# Interface replacements in a minibinder against peptidyl-tRNA hydrolase

The target is peptidyl-tRNA hydrolase from Candidatus Marsarchaeota.

Target sequence: MDTDYKQVIVVRKDLKLGCGKIAAQVAHASLGSYLECLKLKPEWVTRWKEKGWKKVVTRVLSESEIPPLIEQSKKLNVPFFIVYDAGLTQIPPNTLTCVGFGPAPSDIIDKITGHLKLL

Starting binder sequence: GDEELVTVTITIRYTDGVIKVSLDLDDDEVDDDNFEKLFELIDRALFEALEQFDLSGDSERTFTVTIDLDDDSVTFN

The two are predicted to dock like this:
């Protein structure tokens, strides 16, 4: 049985960002999470690349849904990366906009994000 | 109509072993139906920019990328 691998990005849809800005934030989170995973779990990155770079974008409706995901990711040793708005717009600096998780084995990362709805 | 073009500015900064990335878009009016396509093209552009980036010392480089949503093209300027 081949182990499936994926990266999951979680977006704060409650911020009501435009589609283009969401795409940019998601790409940033994807890269940041990839780099963390390359440092901490390089074998997962290798396997994920070999299997086609699968990425899934999900959403939450409040910032309070994020800390439990991060705590579970830490428990399961899944690398992650948090994206903050740098204050380049009228939004206050350090606004959390999204989080990237993995790449990781799908059965592991589903324990973190499998309950979330797609964006 | 003309081609639907999105300009993305990608800045990669490498300082003291840390890579930082900044992405900026000029077009806030992208249709929700184009989200997945735009994400995939920005993602491709970002990884291509990183592959071109020289990590031999502290540096910063800005890439200007044109994305054409009509033909799925990514062009570095």
């Amino acid at each position: 049985m081949d182990t499936d691998y994926k990266q999951v990005i979680v977006v704060r849809k409650d911020l009501k960002l435009g589609c283009g800005k969401i795409a940019a934030q998601v790409a940033h989170a994807s890269l940041g999470s990839y780099l963390e995973c390359l440092k901490l779990k390089p074998e997962w990155v290798t396997r994920w690349k070999e299997k086609g770079w699968k990425k899934v974008v999900t959403r939450v409706l409040s910032e309070s849904e994020i800390p439990p995901l991060i705590e579970q990711s830490k428990k399961l040793n899944v690398p992650f990366f948090i994206v903050y708005d740098a204050g380049l717009t009228q939004i206050p600096p350090n606004t959390l906009t999204c989080v990237g998780f993995g790449p990781a084995p799908s059965d592991i990362i589903d324990k973190i994000t499998g309950h979330l709805k797609l964006l | 109509g003309d081609e639907e073009l999105v300009t993305v500015t990608i800045t990669i900064r490498y300082t003291d072993g840390v890579i930082k990335v900044s992405l900026d878009l000029d077009d806030d009016e992208v249709d929700d139906d184009n989200f997945e396509k735009l994400f995939e093209l920005i993602d491709r552009a970002l990884f291509e920019a990183l592959e071109q980036f020289d990590l031999s010392g502290d540096s910063e480089r800005t890439f200007t990328v044109t994305i054409d949503l009509d033909d799925d093209s990514v062009t570095f300027n």

All structures and effects described here are computational predictions, and none has been confirmed by experiment.

## The binder's first helix and second strand

In the first trial, F35I seems to hurt predicted binding, and the starting design remains the current lead. Phe35, in the binder's first helix, rests against target Cys19, Ile22, Ala23, Val57 and Leu119. The shorter, branched isoleucine may cover this nonpolar patch poorly, but the variant cannot be placed reliably, so its contacts are unknown.

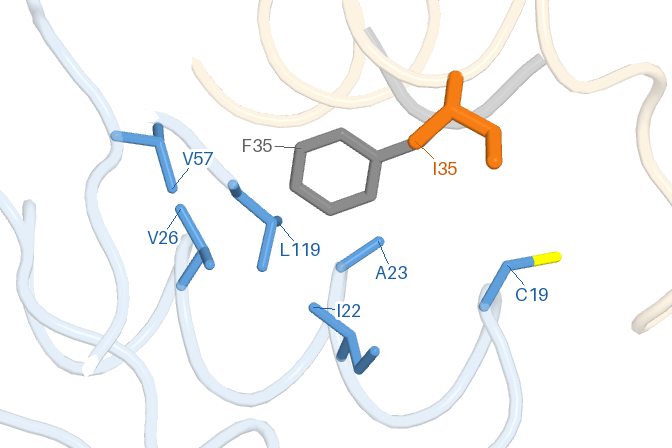
F35I is shown with the old side chain in gray, the new one in orange and target residues, including Cys19, Ile22, Ala23 and Leu119, in blue. These views use one predicted model apiece and draw its polar contacts as dashes; the text goes by what most predictions agree on, which may be fewer bonds.

After L50Y, the predicted affinity is far higher, and this variant becomes the current lead. Further along the binder helix, Leu50 touches only target Leu35, whereas tyrosine reaches both Leu31 and Leu35. Spanning two leucines with one ring plausibly outweighs the lost contact between binder Ile42 and target Ala27.

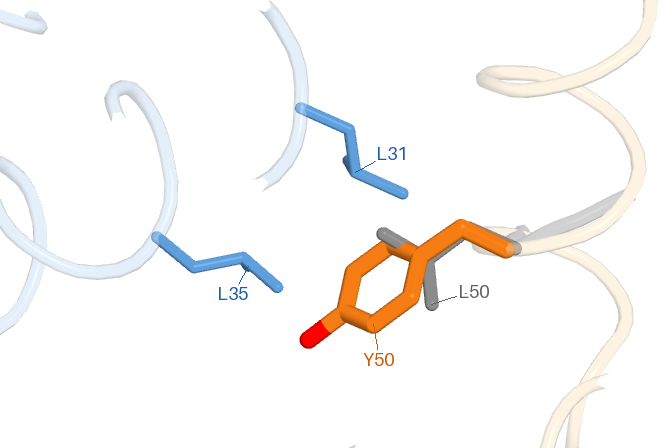
L50Y is shown beside target Leu31 and Leu35.

V21I is predicted to leave the binder better able to bind, and it is carried forward. In the second strand, isoleucine keeps valine's contact with target His28 and adds Leu31, probably extending the nonpolar cluster around binder Tyr50. Elsewhere, binder Asp27 gains a hydrogen bond to the backbone of target Gly20.

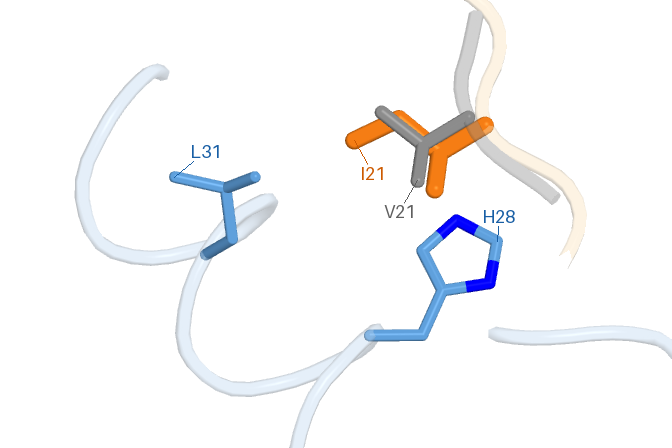
V21I is shown beside target His28 and Leu31.

Once F35H is introduced, the modelled interaction weakens sharply, and the current lead stands. Histidine touches target Cys19 but gives up phenylalanine's contacts with Ile22, Ala23 and Leu119. Binder Phe39 picks up target Ile22 and Leu119 while losing Val26, suggesting that, among these neighbors, the smaller polar ring unsettles the packing.

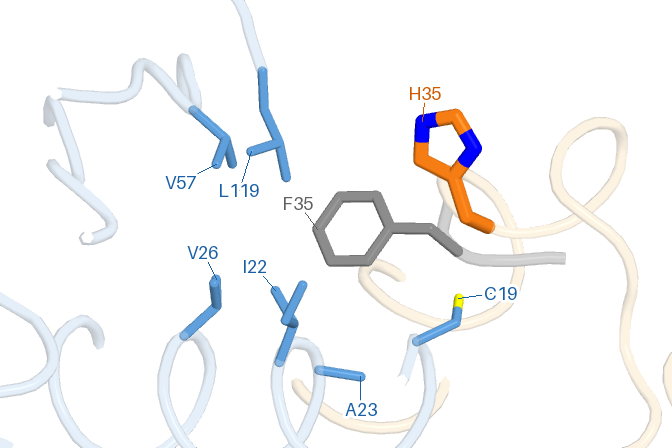
F35H is shown with target Cys19, Ile22, Ala23 and Leu119.

For F35M with F47W, computed binding worsens greatly, and neither is kept. Binder Met35, like histidine, reaches only target Cys19. Binder Trp47 retains target Leu31, Tyr34 and Trp53 but loses Ser30, so the larger ring finds no new partner. Binder Asp27 also loses its hydrogen bonds to the target backbone. The two replacements' effects cannot be separated.

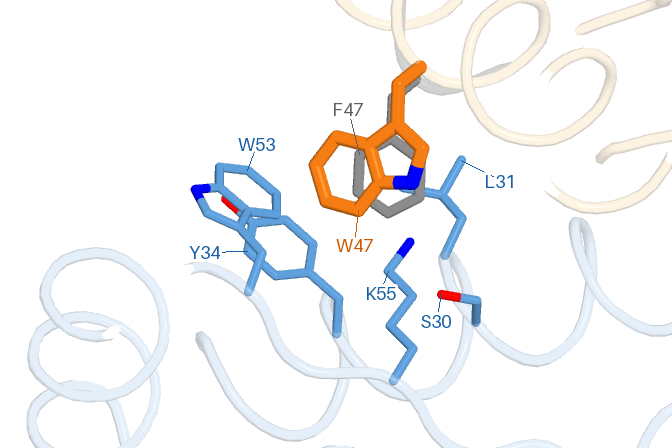
F47W is shown with target Ser30, Leu31, Tyr34 and Trp53.

The expectation for F39W is that binding stays about the same, and it is not adopted. Tryptophan keeps this helix position's contacts with target Val26, Ala27, Lys55 and Val57 and adds Ala23. Losses elsewhere, including a salt bridge from binder Asp27 to target Lys21, may offset the extra packing.

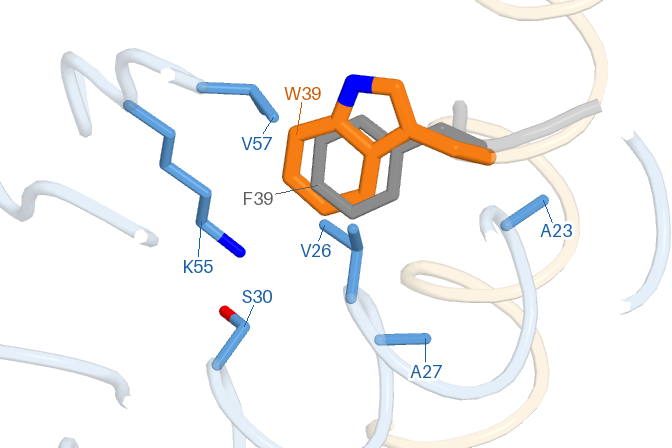
F39W is shown with target Ala23, Val26, Ala27, Lys55 and Val57.

Together, E3P, L25M and I42A seem to hurt predicted binding badly, and all are discarded. Binder loop position 3 makes no lasting contact in either form. On the strand, Met25 keeps target Gly20 but loses Lys21, while on the helix Ala42 gives up target Ala23 and only grazes Ala27. Thinner packing is a possible cause, though no single replacement can be blamed.

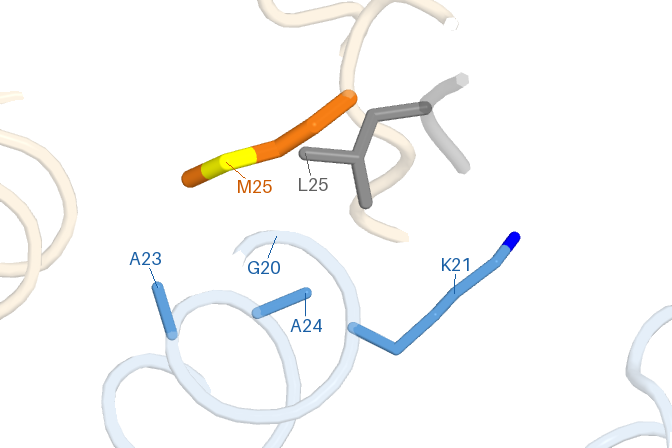
L25M is shown with target Gly20, Lys21, Ala23 and Ala24.

After F47Q, the predicted affinity is about the same, and the current lead keeps phenylalanine. Binder Phe47 lies against target Ser30, Leu31, Tyr34 and Trp53, whereas glutamine merely brushes Trp53 and Lys55. The contacts do not explain why losing this packing costs so little.

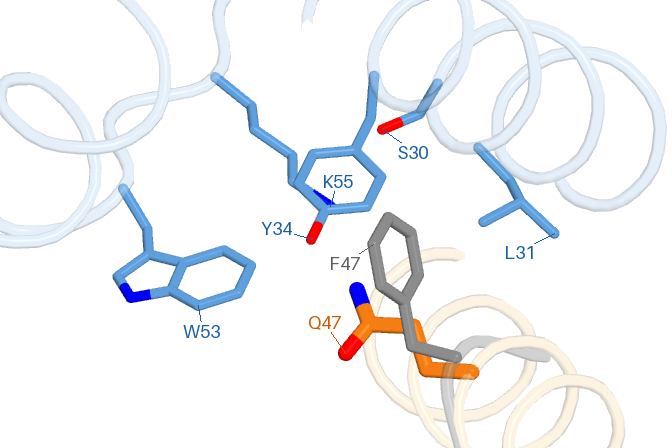
F47Q is shown with target Ser30, Leu31, Tyr34, Trp53 and Lys55.

The variant combining F35H, F39I and D43V is predicted to bind better and becomes the current lead. Binder His35 again touches only target Cys19, and Ile39 covers target Ala23 and Val26, releasing Ala27, Lys55 and Val57. Binder Val43 trades aspartate's salt bridge with target Lys55 for packing against Val26, Ala27 and Lys55. Because F35H alone is strongly unfavorable, the other two replacements appear to compensate, perhaps by presenting a compact nonpolar face to the target helix.

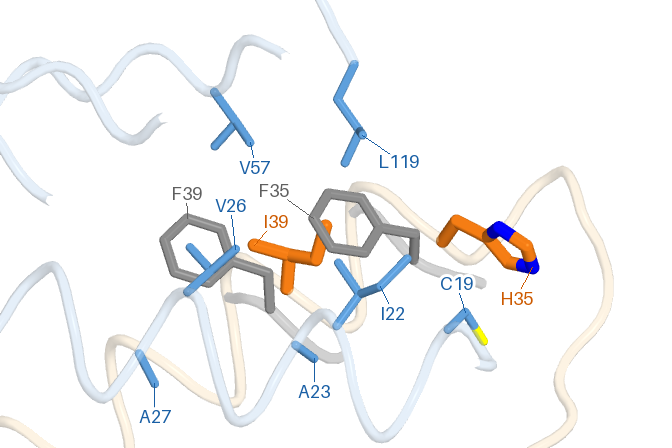
F39I and F35H are shown with target Cys19, Ile22, Ala23, Val26 and Ala27.

## The second strand, its adjoining loop and nearby helix positions

Once L23V, L25M and D28E are introduced, the modelled interaction weakens, and none is retained. Binder strand positions 23 and 25 keep their respective contacts with target Ala24 and Gly20. In the loop, binder Asp28 packs against target Gly18, Gly20 and Lys21, hydrogen bonds to the backbone of the latter two and forms a salt bridge with Lys21. Glu28 holds none of these contacts, possibly because its extra methylene misplaces the carboxylate.

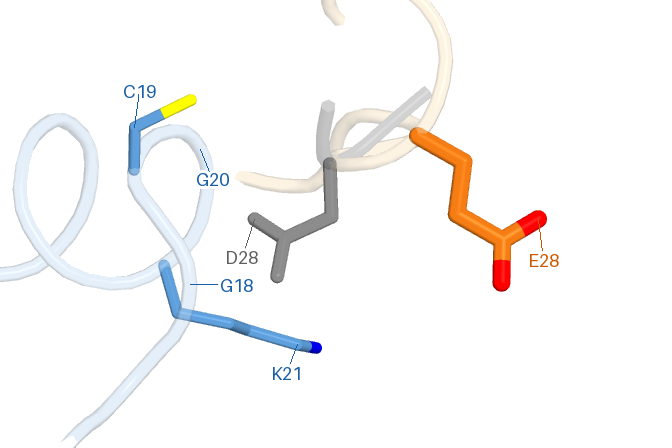
D28E is shown with target Gly18, Cys19, Gly20 and Lys21.

For D16G with L23V, computed binding worsens, and the current lead is unchanged. Binder loop position 16 has no stable target contact before or after, and Val23 meets target Ala24 as leucine does. Binder Val43 even gains target Ser30, so the contacts leave the decline unexplained.

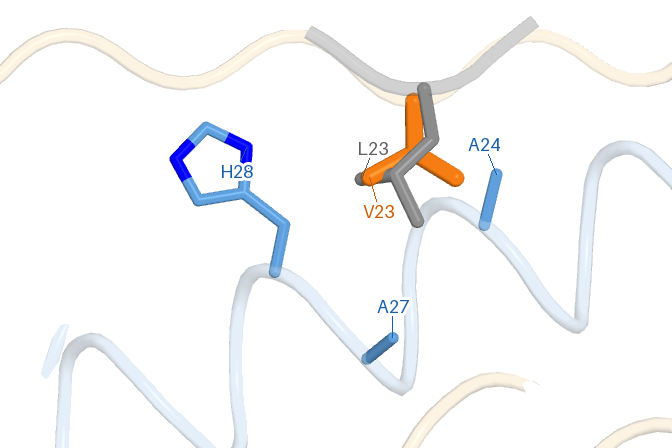
L23V is shown with target Ala24, Ala27 and His28.

The expectation for L23V with I42A is stronger binding, and both enter the current lead. Binder Val23 still meets target Ala24, binder Ala42 still meets target Ala23, and binder Leu25 gains target Ala24. Shortening both side chains may let strand and helix settle around these small alanines. Each replacement also appears in an unfavorable combination above, so the benefit probably depends on their pairing or surroundings.

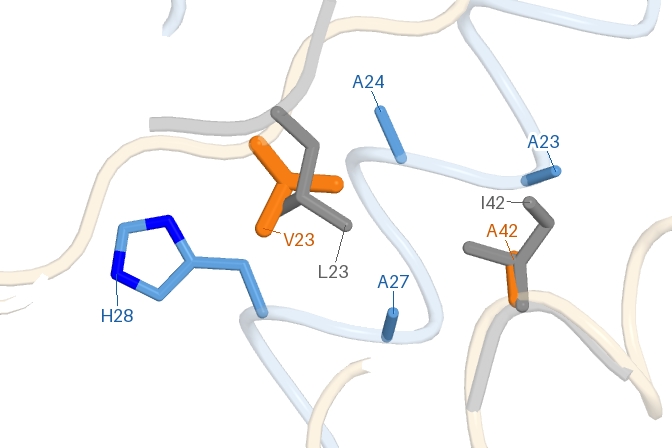
I42A and L23V are shown with target Ala23, Ala24, Ala27 and His28.

E40M seems to do little to predicted binding and is not kept. Binder Glu40, on the helix, has no persistent target contact, and methionine only skims target Lys55 and Val57. The position probably lies too far toward the rim for a nonpolar side chain to become buried.

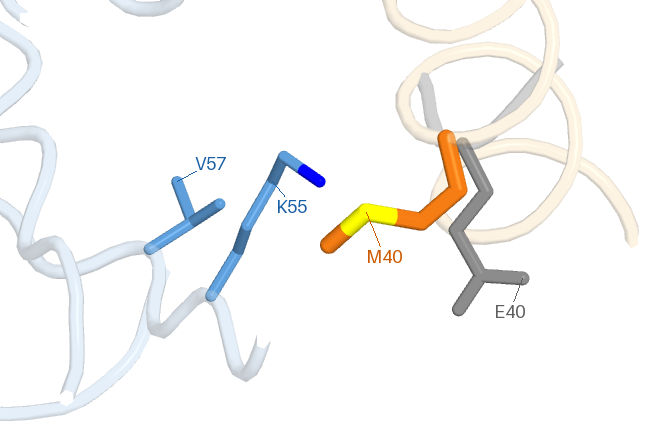
E40M is shown beside target Lys55 and Val57.

After Y14I and D28E, the predicted affinity is lower, and both are dropped. Binder position 14, in the first strand, makes no steady contact either way. Binder Glu28 loses aspartate's packing against target Gly18 and its hydrogen bonds to the Gly20 and Lys21 backbone, leaving a glancing contact with Cys19. This again suggests that side-chain length matters, although an effect of Y14I on the fold cannot be excluded.

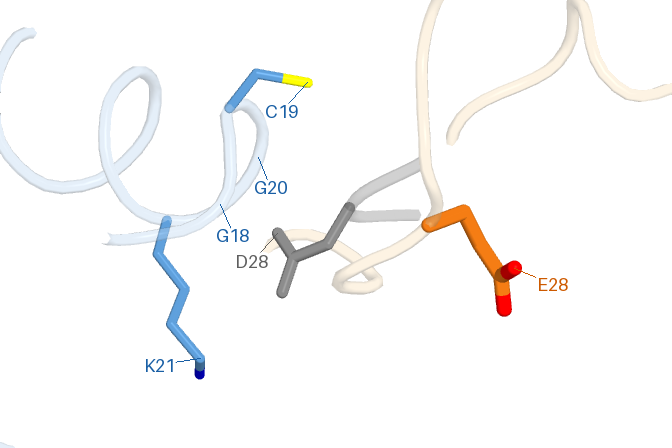
D28E is shown near target Gly18, Cys19, Gly20 and Lys21.

L25E is predicted to leave the binder much less able to bind, so leucine stays. Glutamate keeps the contact with target Gly20 and gains a hydrogen bond to the Lys21 backbone, but loses Ala24. That bond probably fails to repay the cost of placing a charge in a site suited to nonpolar packing.

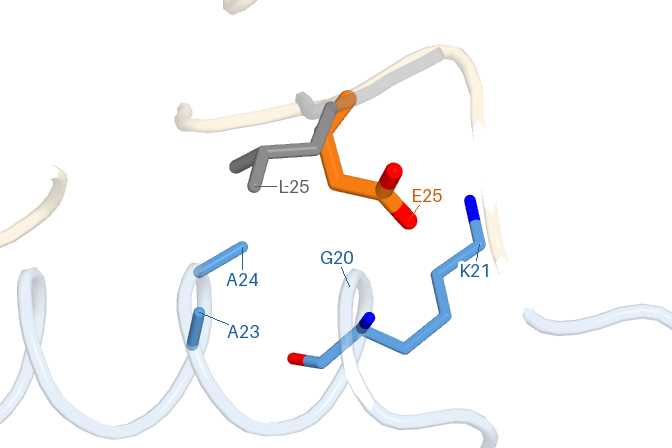
L25E is shown with target Gly20, Lys21, Ala23 and Ala24.

## The helix face and its flanking contacts

Once D28F and L38Y are introduced, the modelled interaction weakens greatly, and the current lead stands. The ring of binder Phe28 cannot reproduce aspartate's hydrogen bonds and barely reaches target Cys19 and Gly20. On the helix, binder Tyr38 keeps target Cys19 and Ala23 and adds Gly20. Loss of the loop's polar anchor is a likely cause, though crowding by tyrosine could contribute.

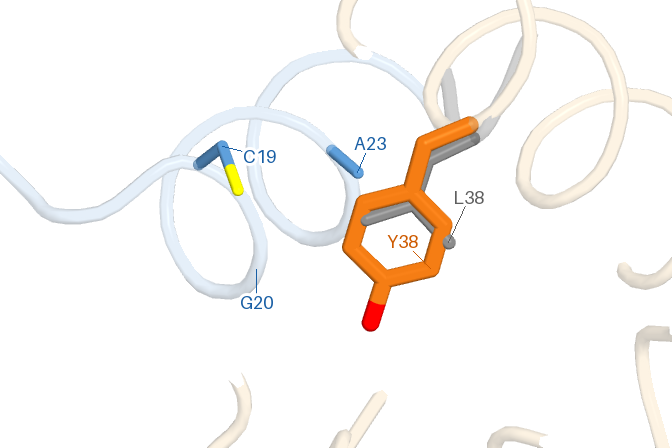
L38Y is shown with target Cys19, Gly20 and Ala23.

For I21V, I39F and V43T together, computed binding worsens greatly, and none is adopted. In the current lead, binder Ile21 contacts target His28 and Leu31, while binder Ile39 and Val43 together cover target Ala23, Val26, Ala27, Ser30 and Lys55. The trial reverses two retained replacements and adds a hydroxyl to the helix face. No reliable binding arrangement emerges, so contacts cannot identify the cause.

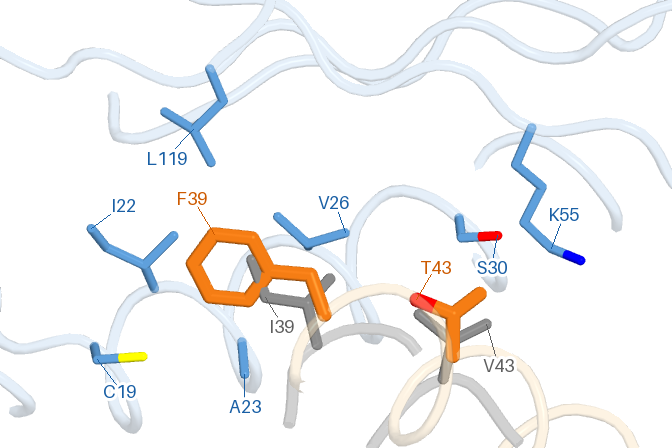
I39F and V43T are shown with target Ala23, Val26, Ser30 and Lys55.

## The complete interface

The best design carries V21I, L23V, F35H, F39I, I42A, D43V and L50Y. It is predicted to bind far better than the starting design, and its interface is modelled with confidence.

Final binder sequence: GDEELVTVTITIRYTDGVIKISVDLDDDEVDDDNHEKLIELAVRALFEAYEQFDLSGDSERTFTVTIDLDDDSVTFN

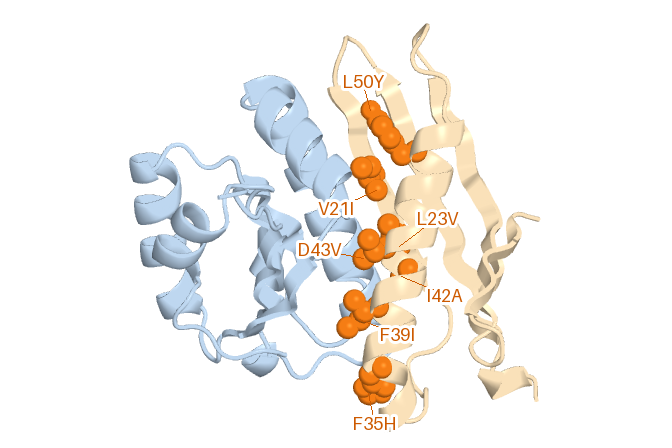
The whole final complex is shown with the target in pale blue, the binder in pale orange and side chains that differ from the start as orange spheres.

The predictions favor a largely nonpolar binder surface fitted to the target's helical stretch from Cys19 to Leu35. Near target His28, Leu31 and Leu35, they favor added reach from binder Ile21 and Tyr50, the two gains traced to single replacements. Around target Ala23 to Ala27, they favor compact side chains, namely binder Val23, Ile39, Ala42 and Val43, although these are supported only in combination. Binder Leu38, Leu46 and Phe47 extend the packing, with glutamine tolerated at 47. At the start of the target helix, they favor a nonpolar binder Leu25 and a short Asp28 that hydrogen bonds to the target backbone.

The predictions disfavor glutamate at binder position 25, combinations that replace Asp28, and shrinking Phe35 without reshaping positions 39 and 43. Tryptophan at 39 and methionine at 40 bring no computed gain, which suggests that the joint fit of neighboring side chains matters more than added contact.